# Binding the catalytic domain of a 2-oxoacid dehydrogenase acyltransferase

The target is a 2-oxoacid dehydrogenase acyltransferase catalytic domain-containing protein from unclassified Spirochaetota.

Target sequence: MGNEYLVDENGLEYREEEAPPIRKIIAKRMTESKMSAPHFYLTIDVDASRLIQLREEMNEKEQRKYSFNDFLIKGCAKVLSDHPELNASFIDEKIRYYRNVNISLAVAIEGGLITPTIRDCDKKTIREISEESAVLVEKARKKRLRPREWMGGTFTLTNLGMFGIEEFIAIINPPQSMILAIGTIRKTPVVEGENIRIGNRMKMTLSCDHRVVDGAMGATFLSELKSLIESPESLIS

Starting minibinder: MDIKVEIDGVDIRFIYEKVNGRKNFTLLASKDGLRLKMPISIPEDDPRDQPVIEIIGNLLQEFMEFHENQ

Predicted structure:
């Protein structure tokens, strides 16, 4: 049912459909009323214990320093690949659905924020993502990132866990329709059956453009990502 | 205005206030560890409060439908 794929100025392969009438009405009413951007936010709590263990095991086995972001990027890519309706933008009263799953990783630098982009994350292993990410982050910190290396993202991941931030709402990077904010992993008491133990928990907050992503679509994204992160062995197989 | 209600296990809070020349509407909802927030702001002199309420209601319905299908 979709149109033939086209290619934009950044090399993104995409197809388009006219936005449903209801979403066009929402967009028009927001413009006419000078309404703020039609964003909503979903926050979920995630058990990071298995992820911590898996990362440590892989670091030891492969003698490599994997980042938690490597796993998060792959998890996001899998959910976006399984739900292509989420990998989309609202442009000129159309919803543009991208074939590429290009994930931008927000990196803090002196004077601001830059978002190196890892292309086609759904087609890469975690090791490939980790290797590419490490190169791009290093370039970003040295202010050597070329325009092609930060353009063309379809989704953004931003992580402030290294600053101890428990949760935060990130601003969507237009024309993307979602951004995921990752908080710090915290040790906290949790109930397991009739016992209390020390758990490792983190918050994920998804910012959504309601013109593209409805509440159920956004909830599905977070729920499925939570499941992948809580049983992360599936991301490496 | 700050209204709290529970419907079908979903904790819902609606906040309305006028701040700095704007009317601010905020929906908060939560169930089963998933939290929703939608803030919408319009100019204070905009008479079209009803379209904002309809947008918020639609999002709440979408959120509740997700939980019905779990």
């Amino acid at each position: 049912m979709g149109n033939e794929y086209l290619v934009d100025e950044n090399g993104l392969e995409y197809r388009e459909e006219e936005a449903p009438p209801i979403r066009k009405i929402i967009a028009k009413r927001m413009t006419e009323s000078k309404m703020s951007a039609p964003h909503f936010y979903l926050t979920i709590d995630v058990d990071a214990s298995r992820l911590i263990q898996l990362r440590e095991e892989m670091n030891e086995k492969e003698q490599r320093k994997y980042s938690f972001n490597d796993f998060l990027i792959k998890g996001c890519a899998k959910v976006l690949s399984d739900h292509p309706e989420l990998n989309a933008s609202f442009i000129d009263e159309k919803i543009r659905y991208y074939r590429n799953v290009n994930i931008s990783l927000a990196v803090a630098i002196e004077g601001g924020l830059i978002t190196p982009t890892i292309r086609d994350c759904d087609k890469k292993t975690i090791r490939e993502i980790s290797e590419e990410s490490a190169v791009l982050v290093e370039k970003a910190r040295k202010k050597r990132l070329r325009p092609r290396e930060w353009m063309g993202g379809t989704f953004t991941l931003t992580n402030l866990g290294m600053f101890g931030i428990e949760e935060f709402i990130a601003i969507i990077n237009p024309p993307q329709s979602m951004i995921l904010a990752i908080g710090t992993i915290r040790k906290t008491p949790v109930v397991e059956g009739e016992n209390i133990r020390i758990g490792n928990r983190m918050k994920m907050t998804l910012s959504c453009d309601h013109r593209v992503v409805d509440g159920a679509m956004g909830a599905t994204f977070l729920s499925e990502l939570k499941s992948l992160i809580e049983s992360p062995e599936s991301l490496i197989s | 205005m700050d209204i709290k209600v529970e419907i079908d296990g979903v904790d819902i809070r609606f906040i309305y206030e006028k701040v700095n020349g704007r009317k601010n509407f905020t929906l908060l909802a939560s169930k089963d560890g998933l939290r929703l927030k939608m803030p919408i702001s319009i100019p204070e002199d905009d008479p079209r409060d009803q379209p904002v309420i309809e947008i918020i209601g639609n999002l709440l319905q979408e959120f509740m439908e997700f939980h019905e299908n779990q």

All structures and binding effects described here are computational predictions, not experimental measurements.

## Trial 1

Lys37Leu/Ile40Phe/Arg48Lys/Glu62Lys is predicted to be tolerated, and the starting design remains the current lead. On the binder's fourth strand, Leu37 keeps the backbone hydrogen bond to target Tyr41, and Phe40 still touches target Met35. Lys48, in the following loop, loses target Glu32 and Ser33. In the helix, Lys62 gives up hydrogen bonds to target His210 and Gly215, but removing a negative charge beside target Asp214 may compensate.

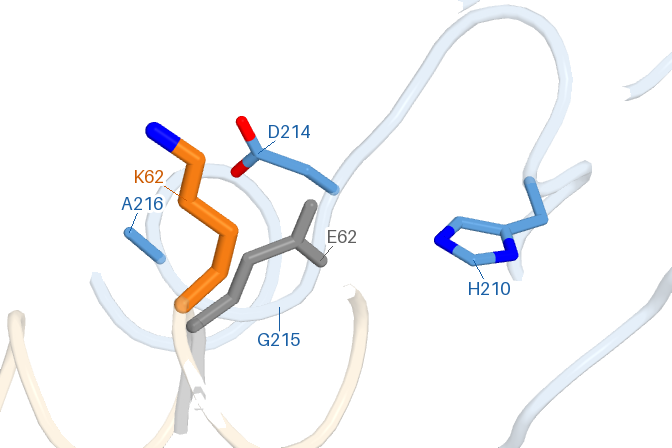
Glu62Lys beside target His210, Asp214 and Gly215, with the old side chain gray, the new one orange and target residues blue. Throughout, dashed lines are the polar contacts of just the one model drawn; a bond that most other predictions lack is treated as absent in the text.

## Trial 2

Leu34Arg/Phe66Met is predicted to be severely damaging, and no reliable complex emerges. In the lead, binder Leu34 rests against target Leu42, Ile44 and Ala219, while Phe66 covers target Ala216, Ala219 and Thr220. A charge probably suits this largely nonpolar patch poorly, although losing the aromatic ring may also contribute.

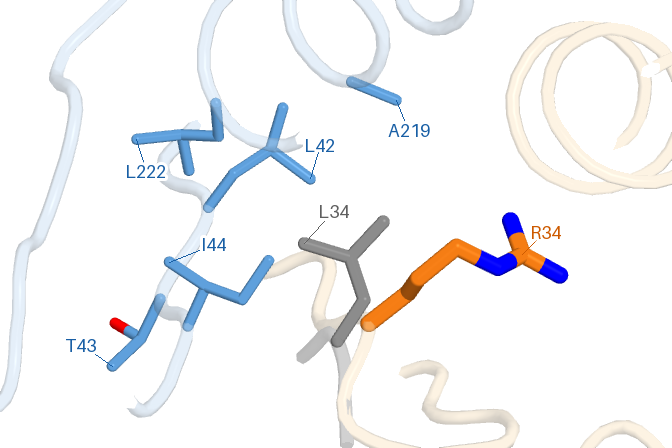
Leu34Arg, overlaid on the lead's pose, near target Leu42, Ile44 and Ala219.

## Trial 3

With Arg48His/Pro51Ala/Phe66Trp/Glu68Ala, the modelled interaction gets stronger, and this variant becomes the current lead. Binder Trp66 retains the phenylalanine's contacts, reaches target Ser223 and hydrogen-bonds to target Thr220. Its larger ring system and NH donor plausibly suit this helical surface of small side chains, though the substitution is not tested alone. His48 keeps target Ser33 but loses Glu32, Ala51 still meets target Arg29, and position 68 makes no lasting contact.

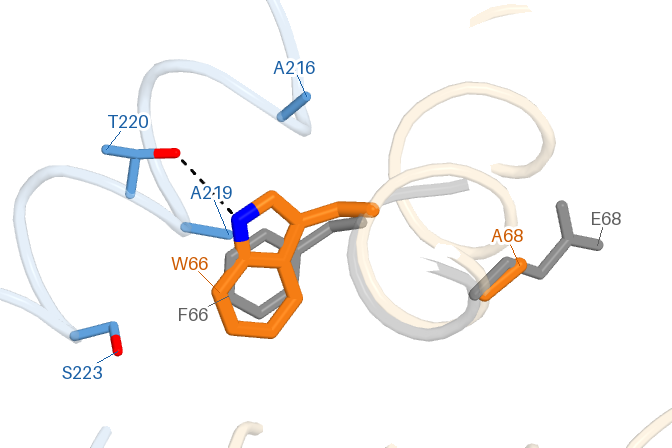
Phe66Trp and Glu68Ala, shown with target Ala216, Ala219, Thr220 and Ser223.

## Trial 4

Ile55Ser/Phe63Ile leaves predicted binding about the same and is not retained. Ser55 loses the isoleucine's contacts with target Ile26 and Met35, while Ile63 only grazes target Leu42, where the phenylalanine sat firmly. These two helix positions appear to have some latitude in size.

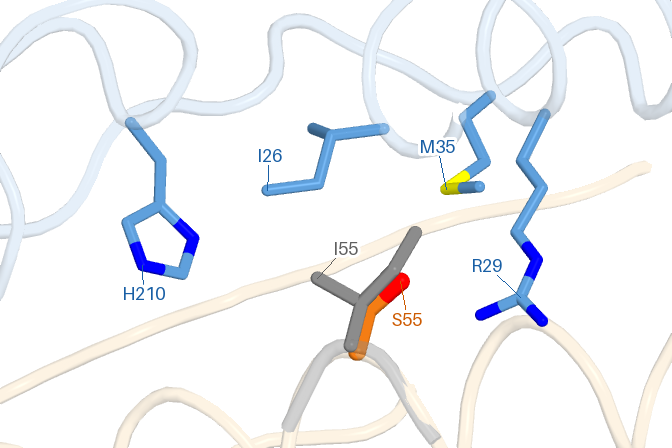
Ile55Ser among target Ile26, Arg29, Met35 and His210.

## Trial 5

Ile42Ala/Leu59Phe is predicted to weaken binding greatly. Binder Ala42 no longer reaches target Met35, and binder Ile55 loses that residue too. Phe59 keeps target Phe40 and His210 and adds Gly215, but the hydrogen bond from binder Glu62 to His210 disappears. Lost cover over Met35, crowding near His210, or both could be responsible.

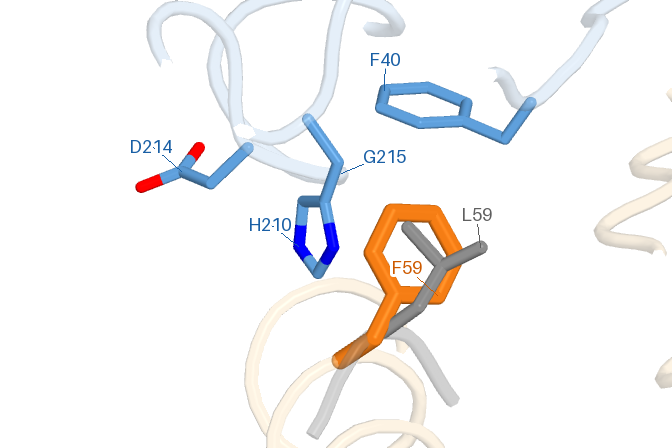
Leu59Phe beside target Phe40, His210, Asp214 and Gly215.

## Trial 6

The pair Arg35Trp/Lys37Glu is predicted to be tolerated, so the lead stands. Trp35 forfeits the salt bridge to target Glu167, and Glu37 no longer lies against target Tyr41. Both keep their backbone hydrogen bonds, to target Thr43 and Tyr41 respectively. Strand pairing uses main-chain atoms, which may explain why it survives such different side chains.

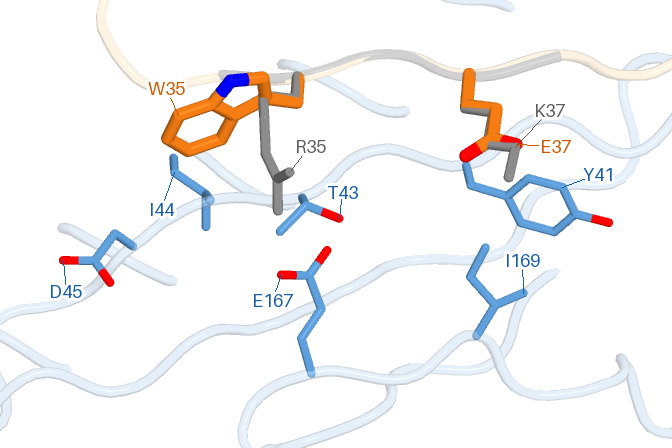
Arg35Trp and Lys37Glu opposite target Tyr41, Thr43, Glu167 and Ile169.

## Trial 7

The modelled interaction gets much weaker with Met38Thr/Asn58Gly. Binder Met38 spans target Pro38, Phe40 and His210, whereas the shorter threonine reaches only Phe40. Binder Glu62 also loses its hydrogen bond to His210. Asn58 only brushes target Ile22, so the methionine's reach is the likelier explanation, although glycine could also loosen the binder's helix.

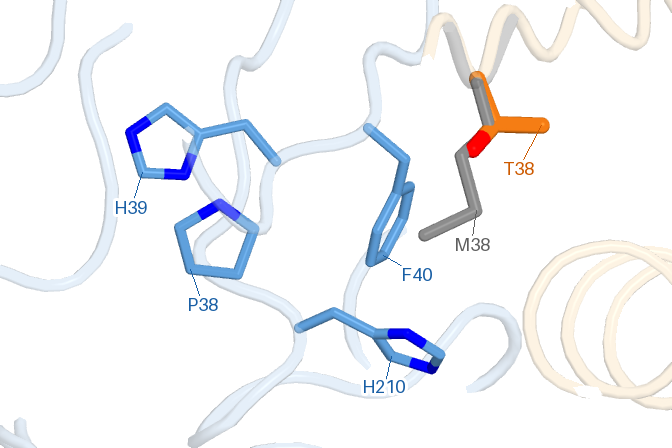
Met38Thr near target Pro38, His39, Phe40 and His210.

## Trial 8

Arg35Gln/Leu36Lys/Met38Ala/Phe63Leu is predicted to be highly damaging, leaving no dependable binding arrangement. In the lead, binder Leu36, Met38 and Phe63 together cover target Phe40 and Leu42. Putting a charge there while shortening Met38 probably disrupts this hydrophobic center. The salt bridge from Arg35 is a weaker suspect, since trial 6 does without it.

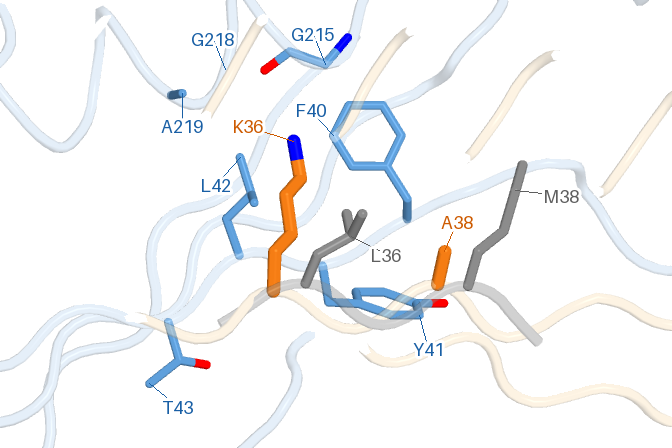
Met38Ala and Leu36Lys, overlaid on the lead's pose, near target Phe40, Tyr41 and Leu42.

## Trial 9

Ile42Leu/Ala51Gly/Leu59Ile/Phe63Trp is predicted to weaken binding. The new residues at 42, 59 and 63 keep their target partners, but Gly51 only skims target Arg29. Elsewhere, binder Leu34 loses target Leu42 and Lys37 loses side-chain contact with target Tyr41, while binder Asn58 gains a hydrogen bond to target His210. Altered side-chain shapes may shift the strand, and glycine may destabilize the helix.

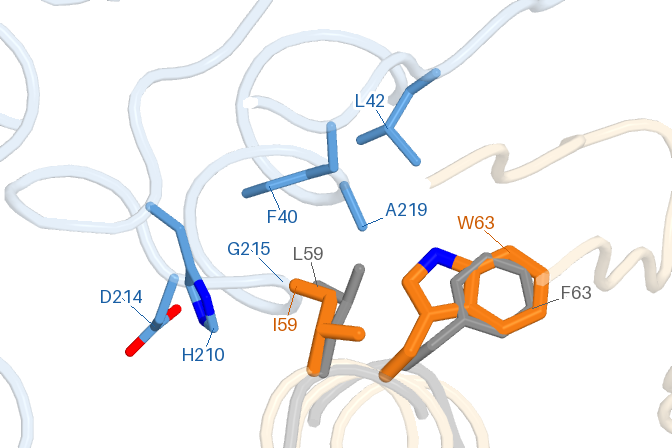
Leu59Ile and Phe63Trp beside target Phe40, Leu42, His210 and Ala219.

## Trial 10

With Leu34Trp/Met38Phe/Glu62Thr/Phe63Met, the modelled interaction gets far weaker and no convincing complex forms. Rigid rings replace binder Leu34 and Met38, which fit against target Leu42 and Phe40 respectively, and may be too bulky. Threonine is also probably too short to reproduce Glu62's hydrogen bonds. The individual effects cannot be separated.

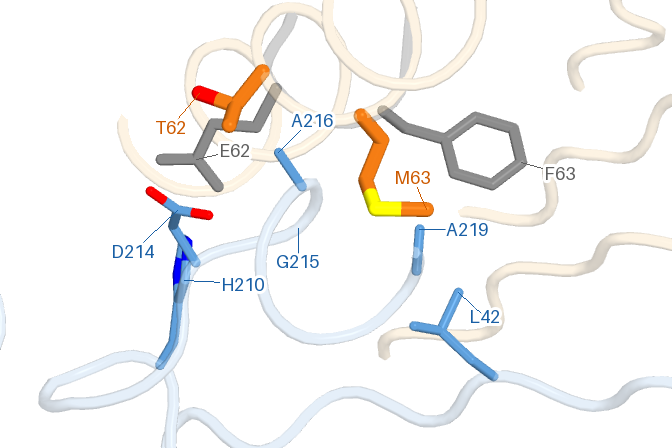
Glu62Thr and Phe63Met, overlaid on the lead's pose, near target Leu42, His210, Asp214 and Gly215.

## Trial 11

Arg22Leu/Ala51Thr/Glu62Lys/Phe63Ile is predicted to weaken binding sharply, with no trustworthy placement of the binder. Leucine cannot make the hydrogen bond from Arg22, on the binder's third strand, to the backbone of target Lys34. Thr51 puts a branched side chain in the helix facing target Arg29. Lys62 and Ile63 each appear in earlier tolerated variants, so the combination may matter, but the contacts do not explain the result.

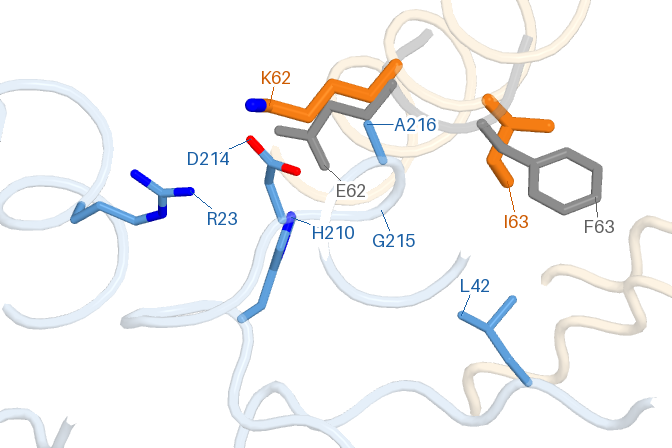
Glu62Lys and Phe63Ile, overlaid on the lead's pose, near target Leu42, His210 and Asp214.

## Trial 12

Arg22Gln/Pro39Met has little predicted effect and is set aside. Gln22 loses the hydrogen bond to target Lys34, while Met39 gives up the proline's contact with target Tyr41 and only brushes Ser36 and His39. New hydrogen bonds from binder Asp46 to target Ser33 and Lys34 may offset these losses.

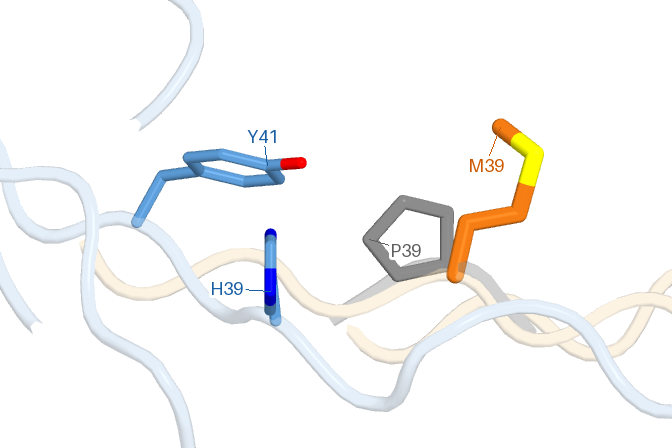
Pro39Met beside target His39 and Tyr41.

## Trial 13

Arg22Phe/Lys37Phe is predicted to be advantageous and becomes the current lead. Phe37 preserves the backbone hydrogen bond and side-chain contact with target Tyr41, and adds target Ile169. An aromatic ring plausibly covers these two residues better than a flexible, charged lysine. Phe22 has no lasting target contact, and the gain comes despite binder Ile40 losing target Met35 and binder Ser41 losing its hydrogen bonds to target Ser36.

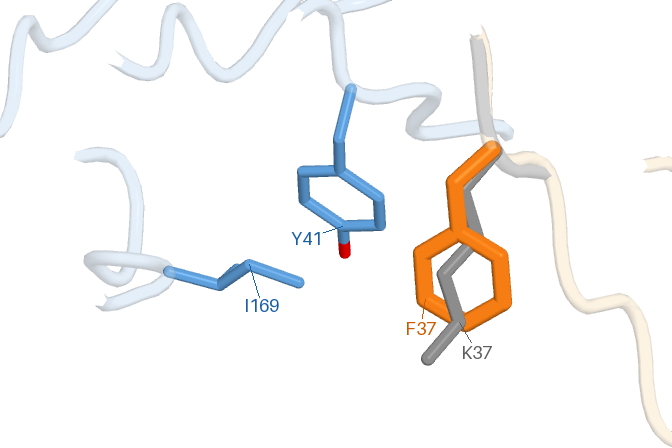
Lys37Phe against target Tyr41 and Ile169.

## Trial 14

Val5Thr/Phe22Arg is predicted to be tolerated, and the lead is unchanged. Neither binder position holds the target before or after substitution. Since restoring Arg22 alongside Thr5 costs nothing evident, the previous gain probably comes from Phe37.

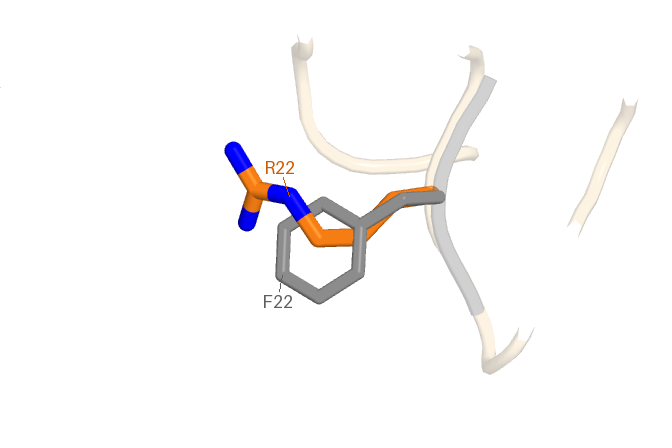
Phe22Arg, with no target residue close enough to be drawn.

## Trial 15

Under Arg35Lys/Pro39Asn/Ala51Gly/Asn58Ser, the modelled interaction gets weaker. Lys35 keeps the salt bridge to target Glu167 but sits near the like charge of target Lys203. Asn39 loses target Tyr41, Gly51 loses target Arg29, and Ser58 makes no lasting contact. Both variants containing Gly51 fare worse in prediction, which suggests, without proving, that it is unfavorable.

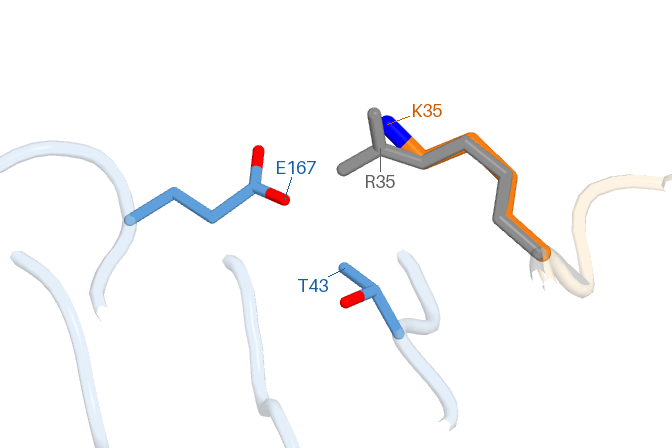
Arg35Lys beside target Thr43 and Glu167.

## What the predictions favor

The best design is the lead from trial 13. It carries Arg22Phe/Lys37Phe/Arg48His/Pro51Ala/Phe66Trp/Glu68Ala and is predicted to bind far better than the starting design, with a confidently modelled interface.

Final sequence: MDIKVEIDGVDIRFIYEKVNGFKNFTLLASKDGLRLFMPISIPEDDPHDQAVIEIIGNLLQEFMEWHANQ

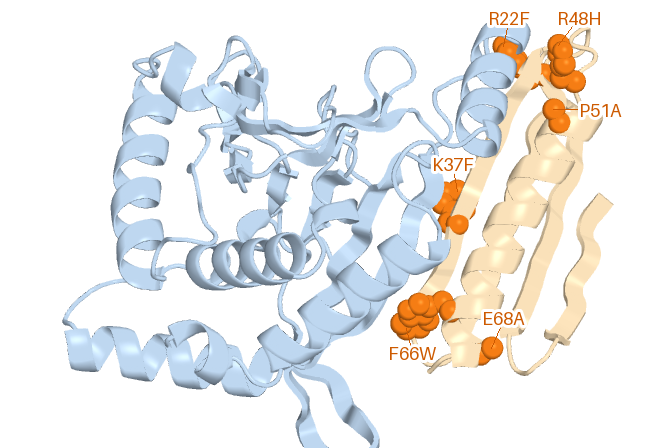
The final complex, with the target pale blue, the binder pale orange and side chains that differ from the start as orange spheres.

The predictions favor a binder strand paired through positions 35 and 37 with target Thr43 and Tyr41. Nonpolar side chains of moderate size at binder Leu34, Leu36, Met38 and Leu59 cover the patch around target Phe40 and Leu42, while binder Ile42 covers target Met35. Aromatic residues appear useful at the margins, with binder Phe37 over target Tyr41 and Ile169, and binder Trp66 against target Ala216, Ala219, Thr220 and Ser223.

Binder positions 22, 35, 55 and 63 accept some variation, and the hydrogen bonds from binder Glu62 can be lost in at least one context. Although these inferences come from combined substitutions, the predictions argue against charges at 34 or 36, shorter side chains at 38 or 42, bulky rings at 34, 38 or 59, and glycine in the binder's helix.